# A nanobody against a Granulicella response regulator receiver protein

The target, a response regulator receiver protein from Granulicella: MKILIVDDELVVARTLSLIFEKHGFEVTTAYSAGEALIAAMSQVPDLVICDIDMPGRDGVDLMLDLGRELPGCPILVLTGLYGSLGRVQDTAKGLRQKVQILTKPCQPAELLREAGTMLKTA

The starting nanobody: QVQLVESGGGLVQVGGSLRLSCVVSGSVSEDDAMGWYRQAPGKRREMVADIYIGDVTDYAGSVKGRFTISRDNAKKTSYLQMNNVKPEDTGVYYCRLVFWGDYWGQGTQVTVSS

This is the structural model for those sequences.
């Protein structure tokens, strides 16, 4: 099972990558929405895990890109900002793929459990 | 909730050594990364070292080879061993839990004197 992790903060992306690799996932990381789309188009992941709060093009922009280019790819969104939650929910309603939202703070075990549920066997 | 308490700061002479400790209280995952950051007066807080699951480490270029980060998961403690300190290492050192909650300590002052 291949997971694409998207977060602009290197230490967060690396933390998530190592956690998922420990649990048997093949992980690719991207540090921007643009980088993430390129990576996803190159090797289609089984799940995208994306932080919303990225400079420039944010996670909502990436959701829209993925909805257009990879409508079969589920997205797990991480958000910490109240204002962003509404935008994320509205965007998710317009997408064809499975979208789930986790609010920060969340523990790594919760993230792993939700990712596994979205992958159905992962 | 979760609290991070740094200790071990103080005055150290150029070329000397100092060991900082950070104790985490509360419920925390061993899978989260711990880090040390520092802030000199008038500057932005910068990364010094991070330690990840499986004891994978990263260091800022300015401290590589001189500082060592480690952790003791049973004690919920992170350590920063500072060797061969330089005047530019002066600042407030903060402990951080990276992903879960993004928690920071109150900071401990390190002052390098000649």
């Amino acid at each position: 099972m291949k997971i694409l992790i998207v977060d602009d903060e290197l230490v967060v992306a690396r933390t998530l990558s190592l956690i998922f690799e420990k649990h048997g996932f093949e992980v690719t990381t991207a540090y921007s929405a643009g980088e993430a789309l390129i990576a996803a188009m190159s090797q289609v992941p089984d799940l995208v895990i994306c932080d919303i709060d990225m400079p420039g093009r944010d996670g909502v922009d990436l959701m829209l890109d993925l909805g257009r280019e990879l409508p079969g790819c589920p997205i797990l969104v991480l958000t910490g900002l109240y204002g962003s939650l509404g935008r994320v929910q509205d965007t998710a309603k317009g997408l064809r793929q499975k979208v789930q939202i986790l609010t920060k703070p969340c523990q790594p075990a919760e993230l792993l459990r939700e990712a596994g549920t979205m992958l159905k066997t992962a | 909730q979760v609290q991070l308490v740094e200790s071990g700061g103080g005055l150290v002479q150029v070329g000397g050594s100092l060991r900082l400790s950070c104790v985490v209280s509360g419920s925390v995952s061993e899978d989260d990364a711990m880090g040390w950051y520092r802030q000199a007066p008038g500057k932005r807080r910068e990364m010094v070292a991070d330690i990840y699951i499986g004891d994978v480490t990263d260091y800022a270029g300015s401290v590589k080879g001189r500082f060592t980060i480690s952790r003791d998961n049973a004690k919920k403690t992170s350590y920063l061993q500072m060797n061969n300190v330089k005047p530019e290492d002066t600042g407030v050192y903060y402990c951080r839990l990276v992903f879960w909650g993004d928690y920071w300590g109150q900071g401990t002052q390190v002052t390098v004197s000649s």

The site centered on a target helix carrying Val11, Arg14, Thr15, Leu16, Leu18 and Ile19. Beside it lay Glu9, the strand residue Leu78, and the stretch from Lys104 to Pro108. Both chains are numbered sequentially, so the nanobody positions follow no antibody scheme.

None of these binders was made or tested, and every structure and binding effect is a prediction. Each variant was built on the running best and compared with it.

## CDR2 and the helix

The first variant changed binder Tyr52 to Ser. The tyrosine had lain across target Val11, Arg14, Thr15 and Leu18. The substitution appeared detrimental to predicted binding. No reliable pose emerged, perhaps because serine is too small to cover that stretch of helix.

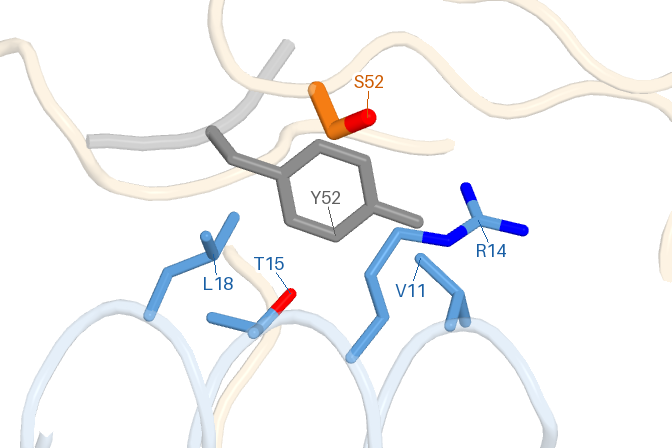
Binder Tyr52 (gray) and its Ser replacement (orange), with target Val11, Arg14, Thr15 and Leu18 (blue). The close-ups each come from a single predicted structure, whose polar contacts are dashed; the text counts only contacts that most of the models share.

Tyr52 to Ile put a branched hydrophobic residue at the same spot. This change hurt modelled binding, and the nanobody's placement was again uncertain. Hydrophobicity alone apparently could not replace a broad, flat ring.

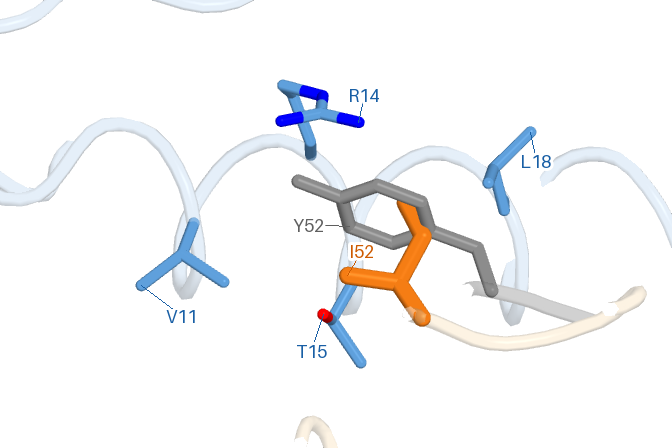
Tyr52 to Ile, beside target Val11, Arg14, Thr15 and Leu18.

## The salt bridges and CDR1

In CDR3, Arg96 to Lys altered the binder's salt-bridge partner for target Glu9. The variant's affinity was estimated to be lower than that of the running best, and it had no dependable pose. Lysine keeps the charge, so arginine's longer reach or forked hydrogen-bonding tip may have mattered.

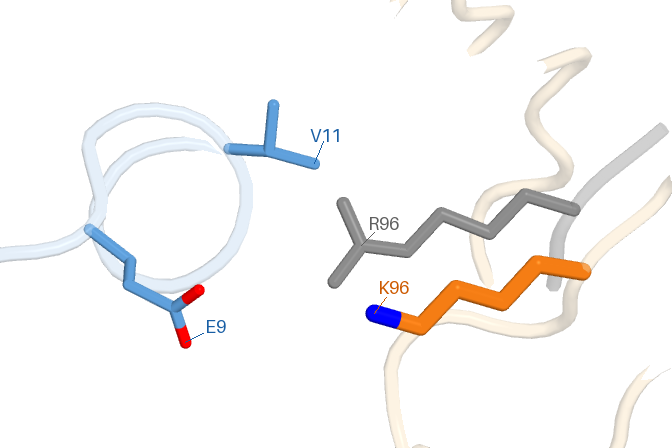
Arg96 to Lys, near target Glu9 and Val11.

Ser27 to Tyr enlarged a CDR1 residue that only grazed target Gln107. According to the prediction, this variant bound about as well as the running best. The ring rested on Gln107, and binder Ile53 picked up target Ile19, but the extra contact brought no clear benefit. Ser27 stayed.

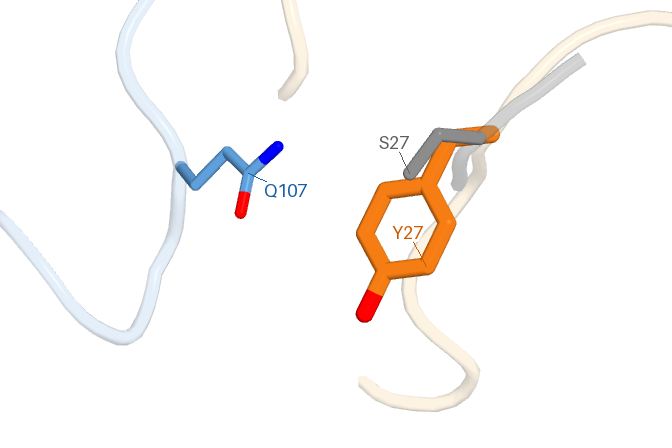
Ser27 to Tyr, next to target Gln107.

Asp58 to Met replaced the CDR2 residue that paired with target Arg14. Predicted binding was impaired. The complex could not be modelled with confidence, plausibly because neutral methionine cannot supply the salt bridge.

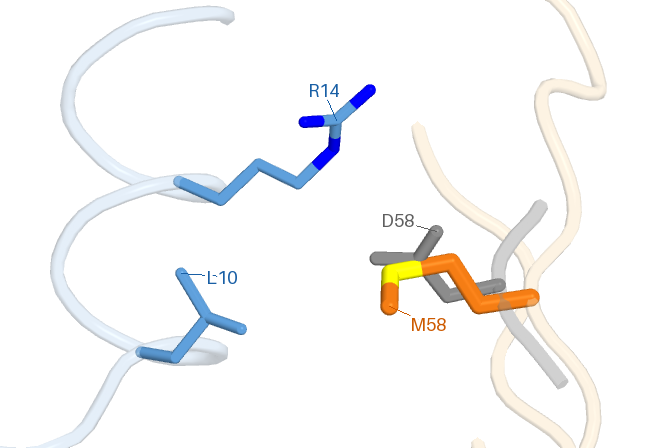
Asp58 to Met, with target Leu10 and Arg14.

Ser29 to Gly removed a small CDR1 side chain that touched target Pro108. This appeared harmful to computed binding and left the pose unresolved. Losing the contact or loosening the loop could have been responsible.

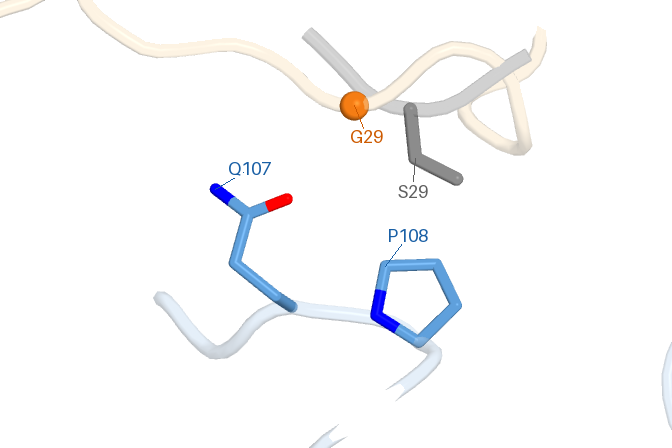
Ser29 to Gly, near target Gln107 and Pro108.

Asp31 to Tyr changed a CDR1 residue that sat against target Ile19 and Pro108 and formed a salt bridge with Lys22. The change helped predicted binding greatly, and this variant became the running best. Tyrosine gave up the salt bridge but kept both nonpolar neighbors, which probably suit a ring better than a carboxylate.

The surrounding interface shifted too. Binder Phe99 gained target Thr15, while binder Trp100 reached Lys104 and hydrogen-bonded to the backbone of Cys106. Binder Ser29, Ala33 and Asp50 lost their respective contacts with Pro108, Thr15 and Val11. Some of the benefit may have come from this resettling.

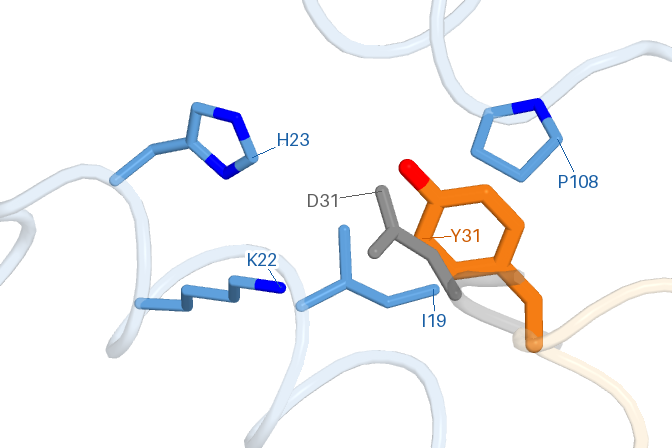
Asp31 to Tyr, among target Ile19, Lys22, His23 and Pro108.

## The CDR3 loop

With Tyr31 in place, Phe99 to Tyr added a hydroxyl to a binder ring that touched target Thr15, Leu16, Ile19 and Pro108. Affinity was estimated to fall below that of the running best. The new ring lost Ile19, suggesting that a polar tip fitted poorly in these largely nonpolar surroundings.

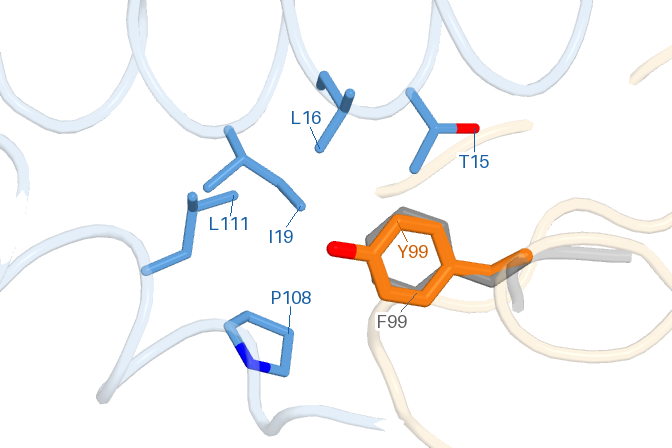
Phe99 to Tyr, with target Thr15, Leu16, Ile19, Pro108 and Leu111.

Gly101 to Glu changed a CDR3 position with no lasting target contact. According to the prediction, this variant bound better, and it became the running best, carrying both Tyr31 and Glu101. The glutamate made no steady contact either, so the contacts did not explain the gain. Replacing a flexible glycine might have steadied the loop.

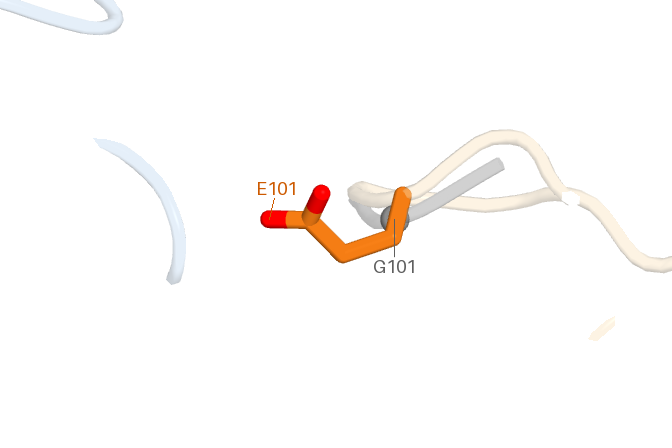
Gly101 to Glu, with no target residue close enough to be drawn.

In this new background, binder Phe99 touched target Thr15 and Leu16. Under Phe99 to Leu, modelled binding was weakened. Leucine kept Thr15 but lost Leu16, and a new contact between binder Tyr52 and Thr15 did not compensate. The smaller side chain probably filled the space less well.

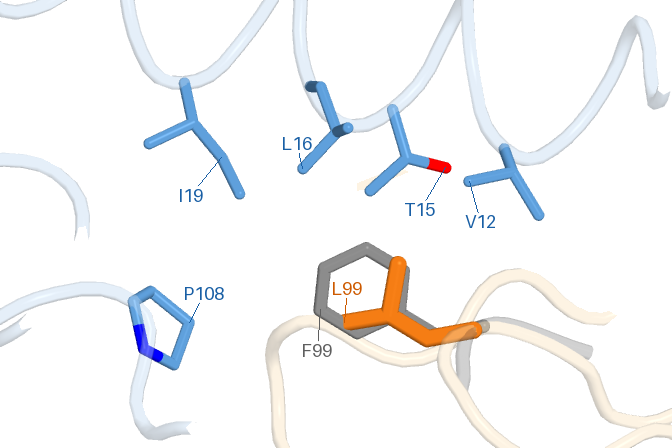
Phe99 to Leu, near target Val12, Thr15, Leu16, Ile19 and Pro108.

Phe99 to Ile tried another aliphatic shape against Thr15 and Leu16. It appeared strongly detrimental to predicted binding. As with leucine, Leu16 was lost and binder Tyr52 gained Thr15. Branching close to the backbone may have made isoleucine an even poorer substitute for the ring, though the contacts did not distinguish the two.

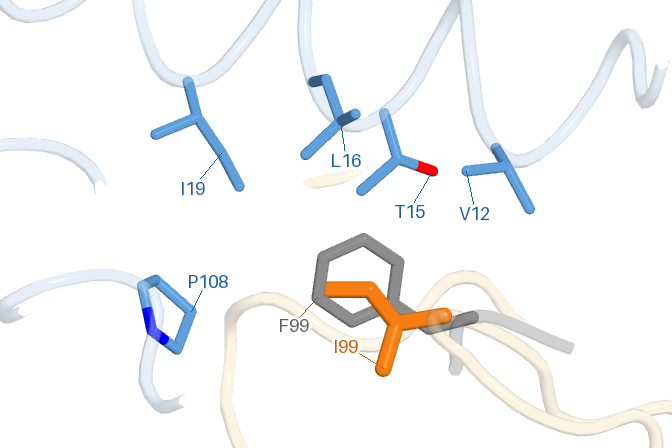
Phe99 to Ile, near target Val12, Thr15, Leu16, Ile19 and Pro108.

## CDR2 and CDR3 across the site

Tyr52 to Asn returned to the CDR2 ring, which now lay on target Val11, Arg14 and Leu18. The change hurt computed binding badly. Asparagine touched Leu18 and hydrogen-bonded to Thr15 but lost Val11 and Arg14. Binder Asp50 gained Val11 and a salt bridge with Arg14, and binder Ile53 reached Ile19. These additions apparently could not make up for the ring's broad coverage.

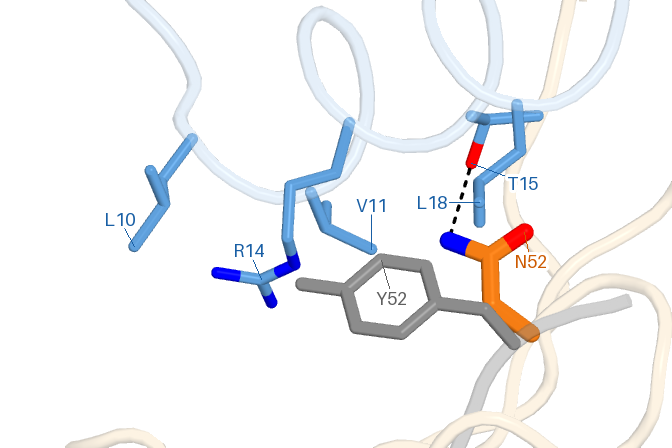
Tyr52 to Asn, with target Val11, Arg14, Thr15 and Leu18.

Trp100 to Tyr shrank a CDR3 residue that contacted target Leu16, Leu78, Lys104, Pro105 and Cys106, and hydrogen-bonded to the Cys106 backbone. The estimated affinity was lower than that of the running best. Tyrosine stayed against the target loop but lost both leucines and the hydrogen bond. Tryptophan's larger ring system seemed necessary to span the loop and the hydrophobic residues beside it.

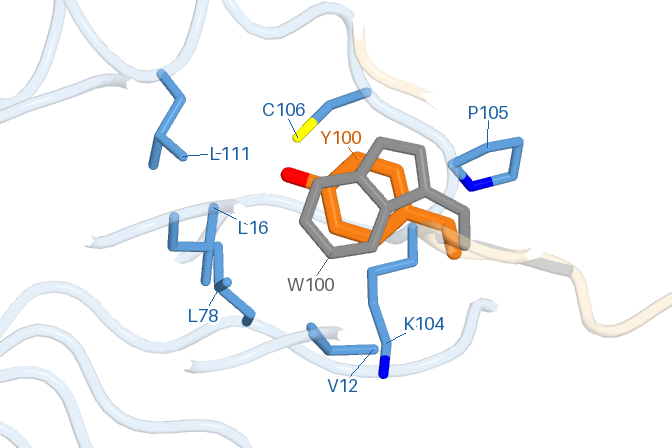
Trp100 to Tyr, among target Leu16, Leu78, Lys104, Pro105 and Cys106.

Tyr52 to Pro placed a compact, rigid residue where the tyrosine had met Val11, Arg14 and Leu18. The prediction had this variant binding far worse than the running best. Yet proline touched all of those target residues, plus Thr15, with which its backbone formed a hydrogen bond. Binder Ile53 gained Ile19, while binder Val98 lost Val11. The contacts alone did not account for so large a drop, but like serine, isoleucine and asparagine, proline lacks a broad aromatic face.

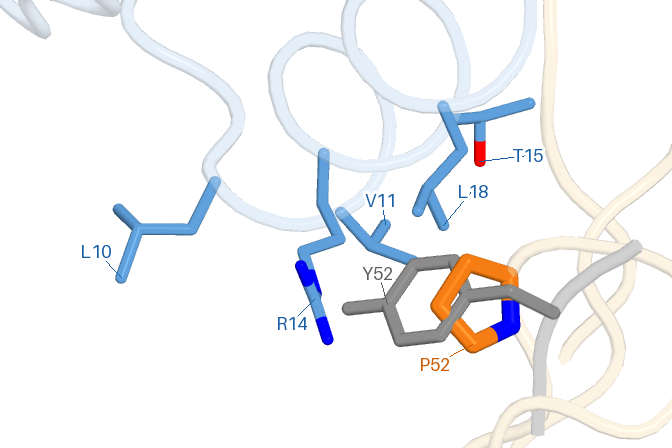
Tyr52 to Pro, with target Val11, Arg14, Thr15 and Leu18.

Arg96 to Tyr exchanged the binder's partner for target Glu9 for a neutral ring. Predicted binding was severely impaired. Tyrosine found no stable contact with the target. Together with the lysine result, this suggested that Glu9 called for both the charge and the geometry of arginine.

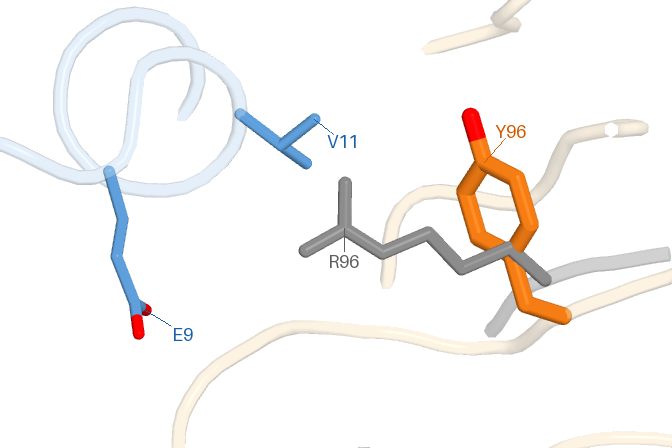
Arg96 to Tyr, near target Glu9 and Val11.

Phe99 to Tyr was then tried with Glu101 present, where the phenylalanine contacted target Thr15 and Leu16. It appeared highly detrimental to modelled binding. Tyrosine kept Thr15 and touched Pro108 but lost Leu16, as both aliphatic replacements had. The position seemed to favor a ring with no polar tip.

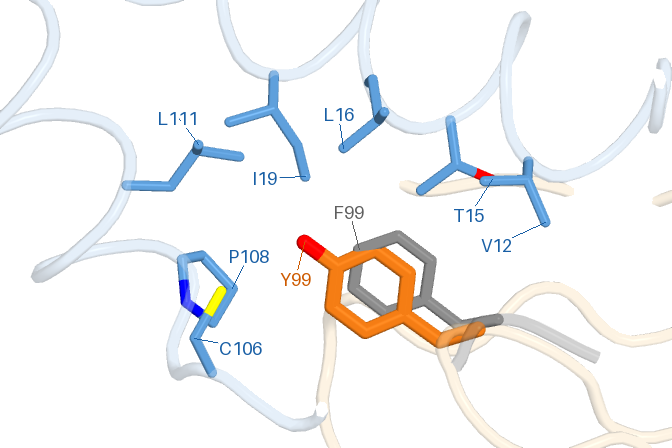
Phe99 to Tyr in the Glu101 background, with target Thr15, Leu16, Ile19 and Pro108.

Ile53 to Leu reshaped a CDR2 side chain resting on target Leu18. The change was roughly neutral for predicted binding, and Ile53 stayed. Leucine kept Leu18 and added Ile19, which binder Phe99 also reached. Either hydrophobic shape seemed adequate here.

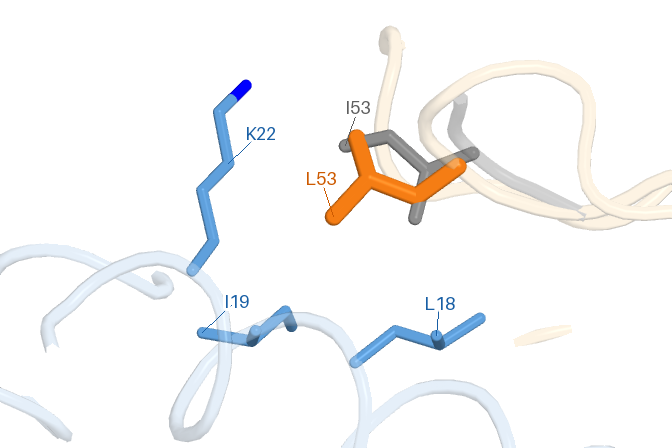
Ile53 to Leu, beside target Leu18, Ile19 and Lys22.

Val98 to Leu lengthened a CDR3 residue in contact with target Val11. Its affinity was estimated to be close to that of the running best, so Val98 stayed. Leucine also reached Glu9 and Val12, and binder Asp102 no longer sat near the like-charged Glu9. Those seemingly favorable shifts gave no clear gain, for reasons the contacts did not reveal.

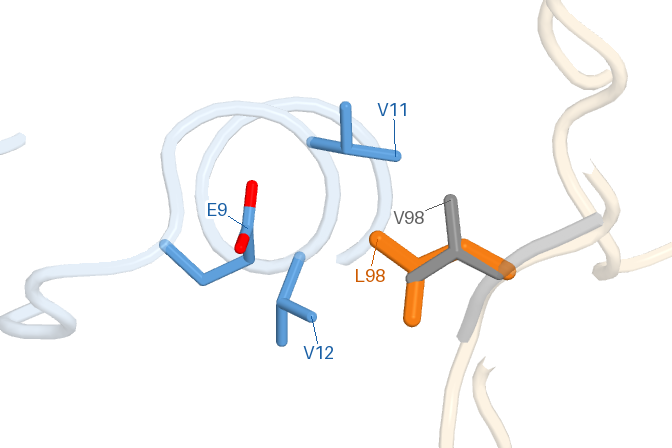
Val98 to Leu, with target Glu9, Val11 and Val12.

## The whole interface

The best design overall carried Asp31 to Tyr and Gly101 to Glu. It had a confidently modelled interface and was predicted to bind far better than the starting nanobody.

Its sequence: QVQLVESGGGLVQVGGSLRLSCVVSGSVSEYDAMGWYRQAPGKRREMVADIYIGDVTDYAGSVKGRFTISRDNAKKTSYLQMNNVKPEDTGVYYCRLVFWEDYWGQGTQVTVSS

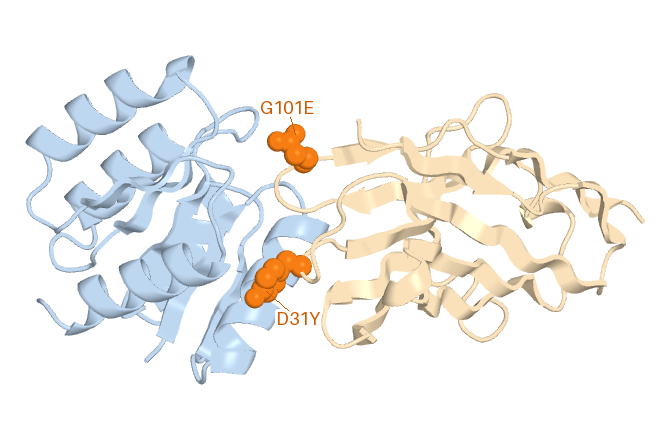
The final complex, with the target pale blue, the binder pale orange, and the substituted Tyr31 and Glu101 side chains as orange spheres.

## What this target wants

The predictions favored aromatic side chains at four binder positions: Tyr31 against target Ile19 and Pro108, Tyr52 across Val11, Arg14 and Leu18, Phe99 on Thr15 and Leu16, and Trp100 between Leu16, Leu78 and the loop from Lys104 to Cys106. They also favored two salt bridges, binder Arg96 with target Glu9 and binder Asp58 with target Arg14. Glutamate was preferred to glycine at binder position 101, despite making no steady contact.

Leucine was tolerated at binder positions 53 and 98, as was tyrosine at 27, but additional contacts there did not improve predicted binding. The predictions argued against smaller side chains at 52, 99 and 100, a hydroxyl on the ring at 99, and glycine at 29 in the starting background. They also argued against disturbing either of those salt bridges, even with a substitution as mild as arginine to lysine.